Student: A histidine sits among the helical residues of this site on the target, a DUF465 domain-containing protein from Alcanivoracaceae, and the binder is a nanobody.

Target: MLGEIHSIHHEFPEHHARIDDLARSDPGFRSQIQEHDKLDKRIRGLELRESPIGDEEMEALKRHRLQLKDQILKRLLNGA

Starting nanobody: EVQLVESGGGLVQAGGSLRLSCAASGFTFSDSILGWYRQAPGKQRVVVASILWLGFTHYANSVKGRFTISRDNAKNTVYLQMNSLKPEDTAVYYCARWELLPGYVDYSWGQGTQVTVSS

Computed backbone of the complex, before any changes:
């Protein structure tokens, strides 16, 4: 398992094997995982350091993270 | 070396439309989060729309349903379509890039373009 998709792996424990299989065989899906986990890491870093980011900007980042997660879930459910 | 150049601002009557463009250079556009901000006279600069590198969008409540942000990665350009304009939308509009780094955001700004909505 790629370390960069750790957050998605924890979000969907019942889908671990399918996540791994899709990430191995589908470059587009692997890219979606990588982008989500990159964004999540940056958001968590901003929160841990109490960085001076505006509330609207933080809400936008968290919404973008949610949109990525929802797209990944749709892929996990539809290709079954 | 990062450059963001806005265009398309102007004077428009209430209820009208404008389309702003922001031409970008000096960074990897396809990996960036882009945003439009506005600053009315005497007010703070605030974000009105943002767009993720995969095309997902977020809007401030005051512009939801009236404004649409979009991007064209082939042209390194981000747009703001503004419909149903109100006098309250009068502001200098800025294009921005958000570079998310460990523990902070590095912002890059354009020079701004004036939008004036007359009643």
């Amino acid at each position: 398992m790629l370390g960069e998709i750790h957050s998605i792996h924890h979000e969907f424990p019942e889908h671990h094997a399918r996540i791994d299989d899709l990430a191995r065989s589908d470059p587009g899906f692997r890219s979606q995982i990588q982008e989500h986990d990159k964004l999540d890491k940056r958001i968590r870093g901003l929160e841990l350091r109490e960085s001076p980011i505006g509330d609207e900007e933080m809400e936008a980042l968290k919404r973008h993270r949610l949109q990525l997660k929802d797209q990944i879930l749709k892929r996990l459910l539809n290709g079954a | 070396e990062v450059q963001l150049v806005e265009s398309g601002g102007g004077l428009v009557q209430a209820g009208g439309s404008l389309r702003l463009s922001c031409a970008a250079s000096g960074f990897t556009f396809s990996d960036s989060i882009l945003g439009w901000y506005r600053q009315a006279p005497g007010k703070q600069r605030v974000v009105v729309a943002s767009i993720l590198w995969l095309g997902f969008t977020h809007y401030a409540n005051s512009v939801k349903g009236r404004f649409t942000i979009s991007r064209d990665n082939a042209k390194n350009t981000v747009y703001l379509q503004m419909n149903s304009l109100k006098p309250e939308d009068t502001a200098v509009y800025y294009c921005a890039r958000w570079e998310l780094l460990p523990g902070y955001v590095d912002y890059s700004w354009g020079q701004g373009t004036q939008v004036t909505v007359s009643s």

How do they meet?

Tutor: That histidine, His64, hydrogen-bonds to the nanobody's Ser50 and lies against its Leu52, both in the CDR2 loop. CDR3 covers target Arg42, Leu46 and Leu61, while the framework meets target Glu56 and Glu57. Numbering is sequential along each chain, without an antibody scheme. All structures and outcomes here are predicted by a model and untested by experiment.

Student: What happens with W53N, F56S, P102E and G103Q in the nanobody?

Tutor: Trp53 starts out hydrogen-bonded to target Glu35, and Phe56 rests on target Gln67, Leu68 and Gln71. Pro102 touches target Arg42, and Gly103 has a backbone hydrogen bond with target Ser51. The mutant is favored by the calculation and becomes the best design so far, the base for further changes. Asn53 has no lasting contact, Ser56 hydrogen-bonds to target His64 and Gln67, Glu102 only grazes the surface, and Gln103 hydrogen-bonds to target Arg49. The new polar contacts may outweigh the lost packing, but no single change can take credit.

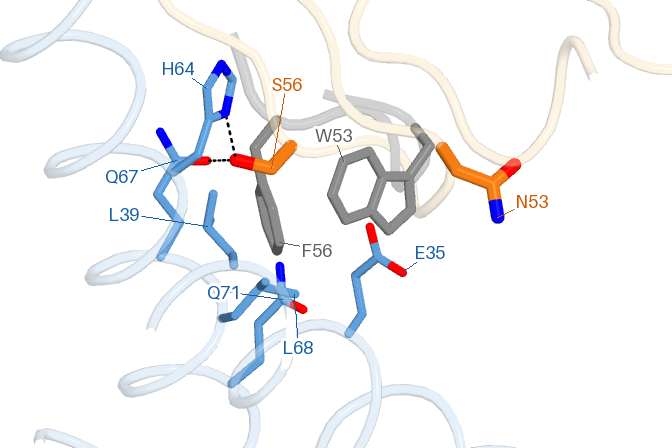
F56S and W53N, with old side chains gray, new ones orange, and target Glu35, His64, Gln67 and Leu68 blue. Dashes in these pictures mark polar contacts in a single prediction; a bond that most other predictions lack is treated as absent in the text.

Student: And Q103G alone, removing the glutamine that meets target Arg49?

Tutor: The calculation is about indifferent, so Gln103 stays. Glycine regains the backbone hydrogen bond with target Ser51, which may offset the loss.

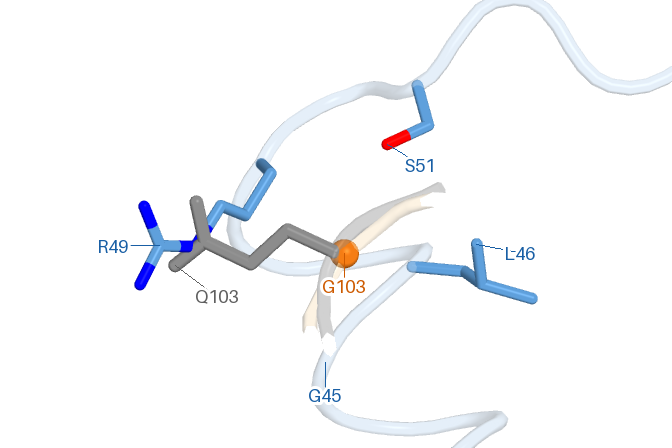
Q103G near target Arg49 and Ser51.

Student: What about L34F, L54R, Q103F and Y107I?

Tutor: Leu34 makes no steady contact, Leu54 lies against target Gln32 and Glu35, Gln103 meets target Arg49, and Tyr107 brushes target Ile53 and Glu57. This set is strongly disfavored. The mutant cannot be placed reliably, so no contacts are available to explain why.

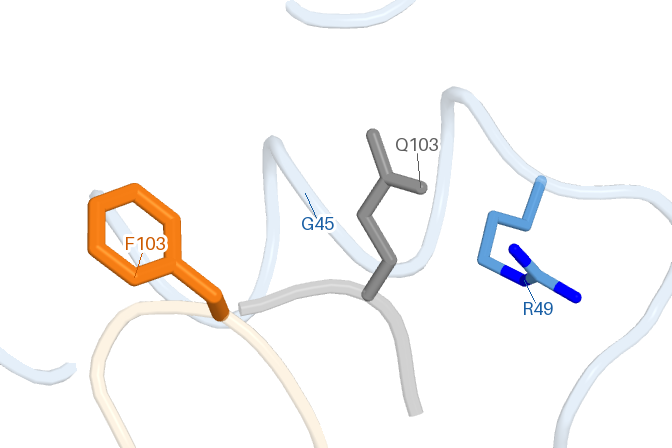
Q103F overlaid on the earlier pose, near target Gly45 and Arg49.

Student: How do L54E, H58Y, Q103G and Y107F fare?

Tutor: His58 rests on target Ala60 and Arg63, and the other three start as just described. The calculation strongly disfavors the mutant and finds no dependable placement. A glutamate beside target Glu35 could be repelled, though that change is not isolated.

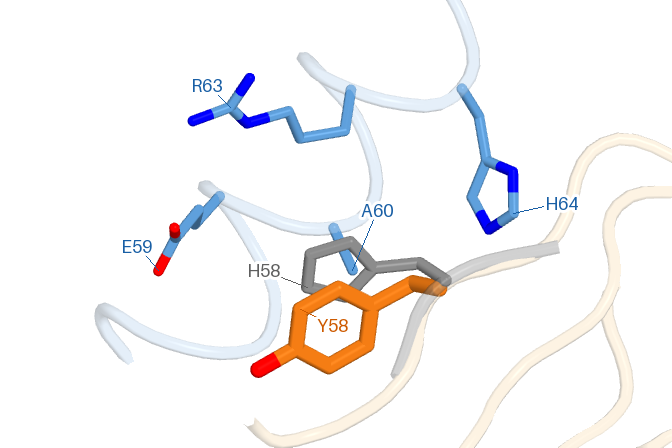
H58Y overlaid on the earlier pose, near target Ala60, Arg63 and His64.

Student: Suppose the changes are W98Y and Y107L?

Tutor: Trp98 lies across target Glu57, Ala60 and Leu61, with Tyr107 at the edge of that patch. The pair is heavily disfavored, and its position on the target is uncertain. Smaller side chains may leave the patch poorly covered.

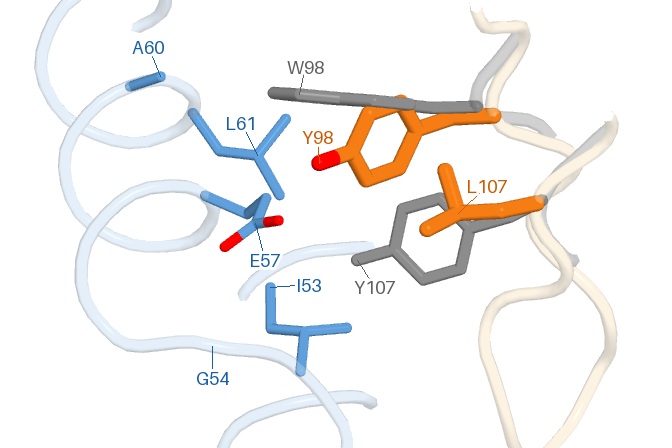
W98Y and Y107L overlaid on the earlier pose, near target Ile53, Glu57, Ala60 and Leu61.

Student: What does N53W do, given that Asn53 has no stable partner?

Tutor: It is strongly favored by the calculation and gives the new best design so far. Trp53 now lies against target Lys38 and Leu39, and both it and Leu54 form backbone hydrogen bonds with target Glu35. The broad ring probably suits the leucine and the lysine's hydrocarbon stem, helping to seat the loop. The first mutant may therefore have gained despite losing this tryptophan.

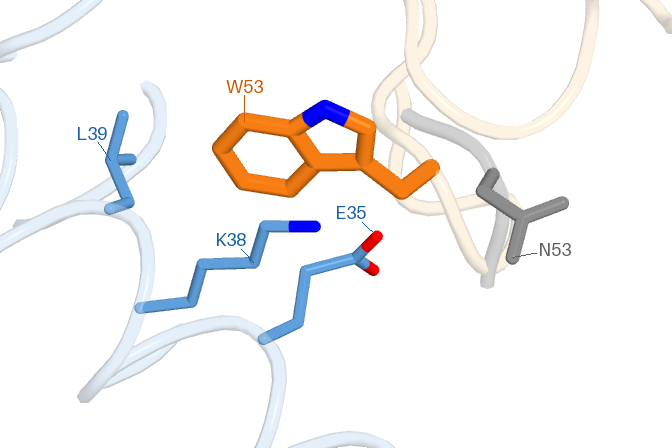
N53W, with the old binder overlaid on the new pose, near target Glu35, Lys38 and Leu39.

Student: What comes of I33P, L52Y, L54K and Y104F?

Tutor: Leu52 touches target Glu35 and His64, and Leu54 target Ser31 and Glu35. Ile33 just reaches target Leu61, as Tyr104 does target Leu46 and Ser51. The combination is strongly disfavored, with no trustworthy arrangement of the complex. Proline might distort CDR1, but any of the four could contribute.

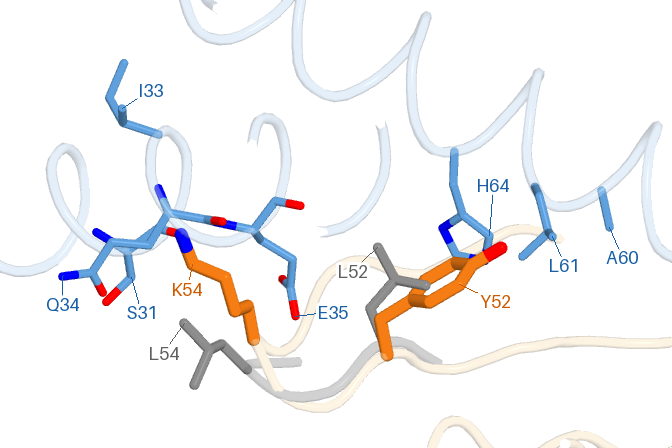
L52Y and L54K overlaid on the earlier pose, near target Ser31, Glu35 and His64.

Student: And L54G by itself, where the leucine meets target Ser31 and Glu35?

Tutor: The calculation disfavors it. Glycine keeps the backbone hydrogen bond with target Glu35 but loses the packing, and the nanobody's Ser56 loses its own hydrogen bonds to that glutamate. Leucine likely both covers the helix and steadies the loop.

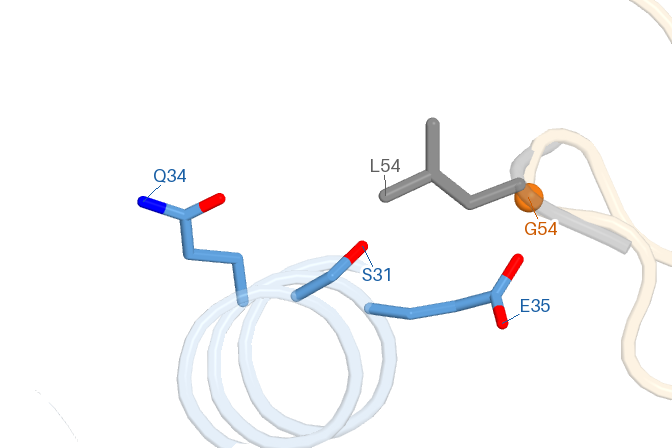
L54G near target Ser31, Gln34 and Glu35.

Student: How about L54H, G55T, H58W and L101R?

Tutor: Leu54 sits as before, Gly55 skims target Glu35, and Leu101 skims target Arg42 and Leu46. His58 now touches target Arg63 and His64 and hydrogen-bonds to Gln67. This mutant is disfavored. His54 keeps target Glu35 but not Ser31, Trp58 covers target Ala60, Arg63 and His64, and Thr55 and Arg101 remain peripheral. Ser56 again loses its bonds to target Glu35, which may matter more than the bonds gained elsewhere.

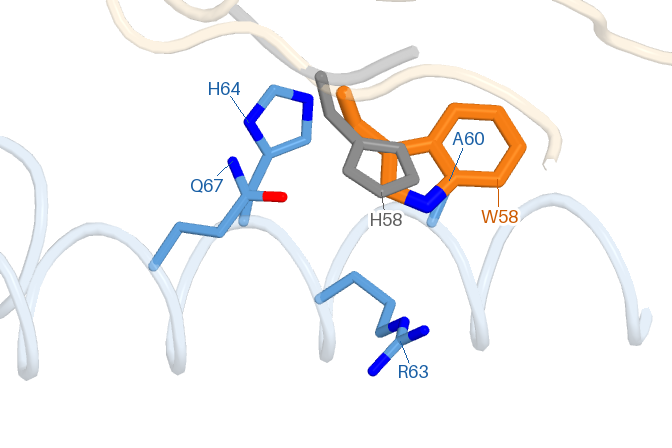
H58W near target Ala60, Arg63, His64 and Gln67.

Student: What happens with H58L and Q103G?

Tutor: His58 has those same partners, while Gln103 lies against target Arg49 and has a backbone hydrogen bond with Ser51. The calculation favors the pair, and both enter the best design so far. Leu58 fits against target Ala60, Arg63 and His64, and Gly103 keeps the backbone bond. Since Q103G was neutral earlier, leucine's compact nonpolar fit is the likelier cause, although the background has since changed.

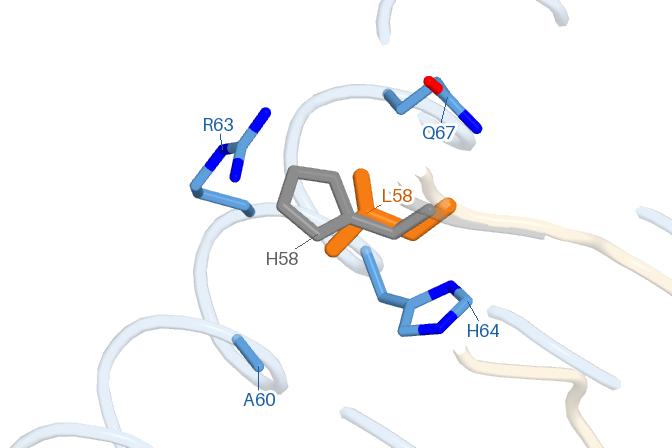
H58L near target Ala60, Arg63, His64 and Gln67.

Student: And W53F with L54N?

Tutor: Trp53 spans target Glu35, Lys38 and Leu39, and Leu54 covers target Ser31 and Glu35. Together the changes are strongly disfavored, and no convincing complex emerges. Both reduce nonpolar surface, which may loosen the loop's hold on this helix.

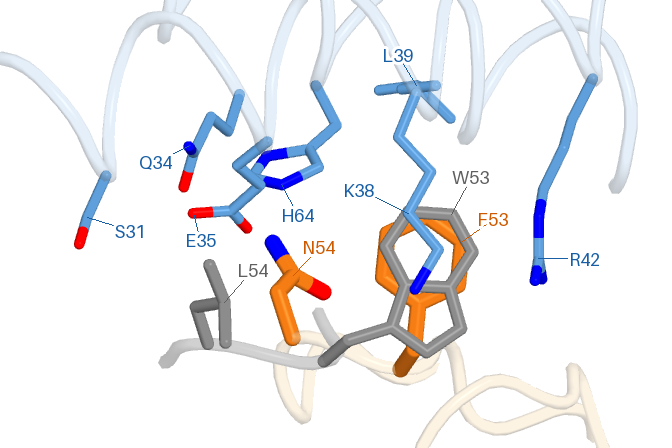
W53F and L54N near target Ser31, Glu35, Lys38 and Leu39.

Student: What of S50Q and S56N?

Tutor: Ser50 hydrogen-bonds to target His64, while Ser56 bonds to target Glu35 and touches Leu68. The calculation heavily disfavors this mutant and leaves its placement unresolved. Longer amide side chains may not fit where short hydroxyls reach their partners.

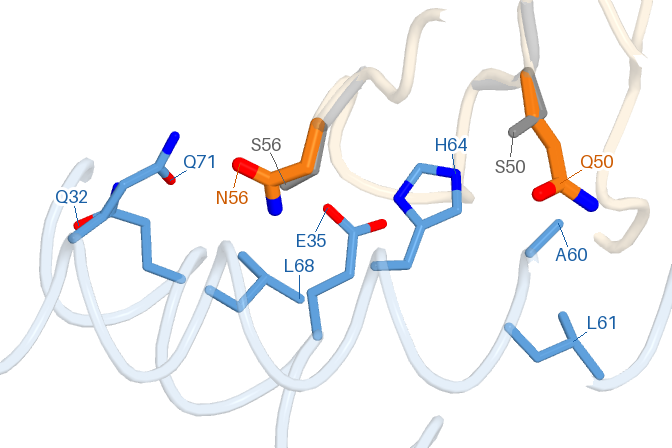
S56N and S50Q overlaid on the earlier pose, near target Glu35, His64 and Leu68.

Student: How do L52I and T57I compare?

Tutor: Leu52 contacts target Glu35 and His64, and Thr57 has a backbone hydrogen bond with target Gln67. The mutant is strongly disfavored, with no reliable geometry to inspect. Isoleucine branches closer to the backbone than leucine and might crowd position 52, but T57I could equally be responsible.

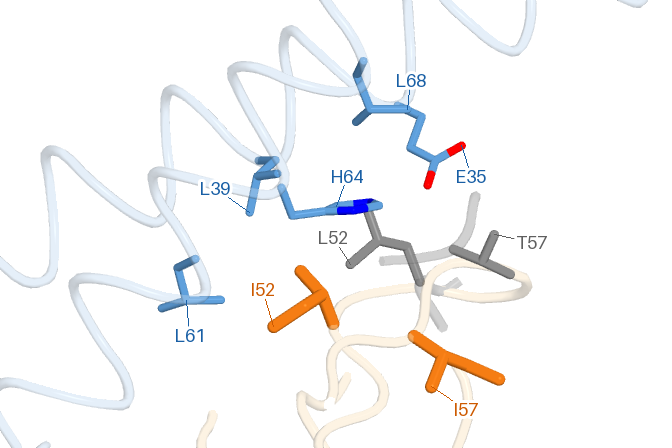
L52I and T57I near target Glu35, Leu39, His64 and Leu68.

Student: Suppose L52A, S56N, G103Y and Y104E come together?

Tutor: Leu52 and Ser56 both meet target Glu35, Gly103 bonds to target Ser51, and Tyr104 lightly touches target Leu46 and Ser51. The calculation strongly disfavors the set and cannot settle where it sits. S56N appears in two such mutants, which casts suspicion on it without isolating it.

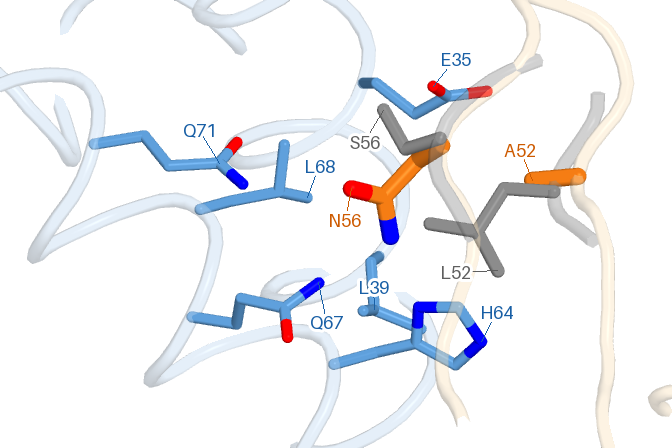
S56N and L52A overlaid on the earlier pose, near target Glu35, His64 and Leu68.

Student: What about L58Y and Y104R?

Tutor: Leu58 rests on target Ala60, Arg63 and His64, while Tyr104 skims target Leu46 and Ser51. This pair is disfavored. Tyr58 exchanges target Ala60 for Gln67, and Arg104 stays marginal. In the framework, Tyr37 and Val47 lose their hydrogen bonds with target Glu57 and Glu56, so the larger ring may be shifting the nanobody.

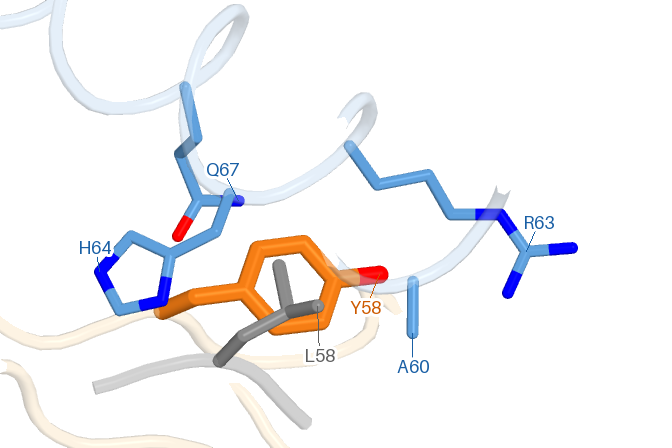
L58Y near target Ala60, Arg63, His64 and Gln67.

Student: And S50T with W53Y?

Tutor: Ser50 bonds to target His64, and Trp53 covers target Glu35, Lys38 and Leu39. Although both changes are conservative, the mutant is strongly disfavored and has no credible placement. An added methyl could crowd the histidine, or the smaller ring could cover too little.

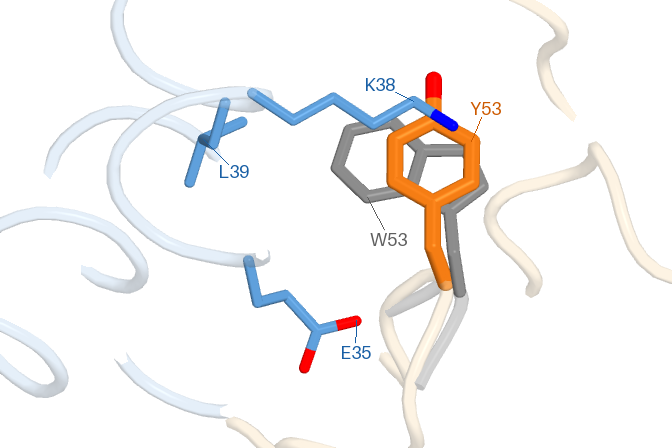
W53Y overlaid on the earlier pose, near target Glu35, Lys38 and Leu39.

Student: What do L52Y and Y59D do?

Tutor: Leu52 touches target Glu35 and His64, and Tyr59 has a backbone hydrogen bond with target Arg63. The calculation disfavors them. Tyr52 additionally reaches target Leu39 and Leu61, but Asp59 has no lasting contact, and the framework's bonds to target Glu56 and Glu57 disappear. Those losses plausibly outweigh the added packing.

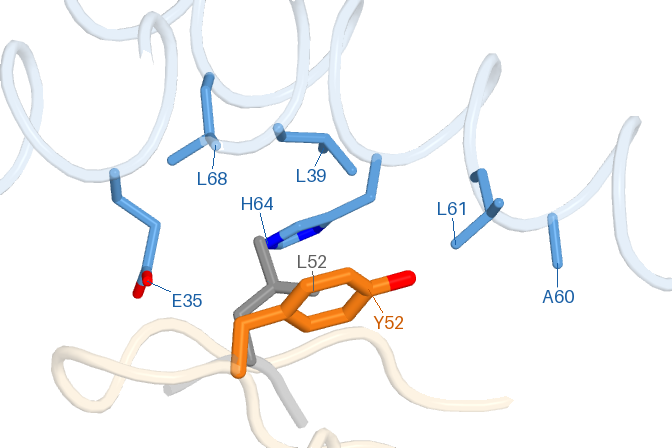
L52Y near target Glu35, Leu39, Leu61 and His64.

Student: Which design comes out best overall?

Tutor: The one reached through H58L and Q103G, which is strongly favored over the start and has a confidently predicted interface. Its net changes are F56S, H58L and P102E.

Its sequence: EVQLVESGGGLVQAGGSLRLSCAASGFTFSDSILGWYRQAPGKQRVVVASILWLGSTLYANSVKGRFTISRDNAKNTVYLQMNSLKPEDTAVYYCARWELLEGYVDYSWGQGTQVTVSS

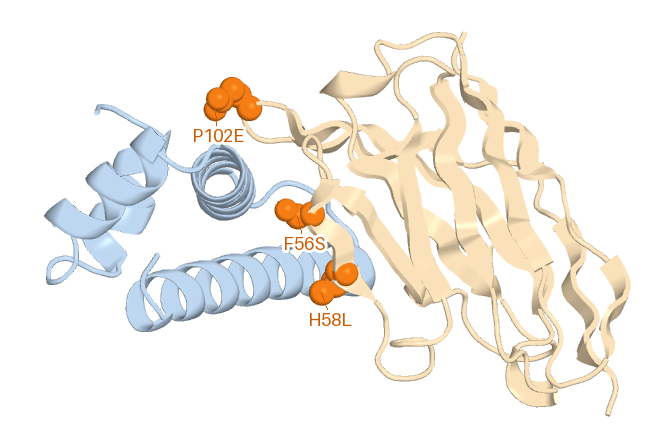
The whole final complex, with the target pale blue, the binder pale orange and side chains that differ from the start as orange spheres.

Student: So what does this target want from a binder?

Tutor: The predictions favor a CDR2 fitted closely around target Glu35 and His64. The clearest evidence, from single changes, supports a broad tryptophan at nanobody position 53 and a nonpolar leucine at 54. Combined changes suggest small hydrogen-bonding serines at 50 and 56, and leucines at 52 and 58.

Around that core, the favored design keeps Trp98 and Leu100 against target Leu61, Tyr37 bonded to target Glu57, and Val47 against target Glu56. Position 103 accepts either glycine or glutamine.

The predictions argue against trimming the side chains at 53 and 54. More tentatively, they disfavor a charge at 54, larger residues at 50 and 56, bulky rings at 58 and a smaller ring at 98, along with local packing gained at the cost of the framework's hydrogen bonds.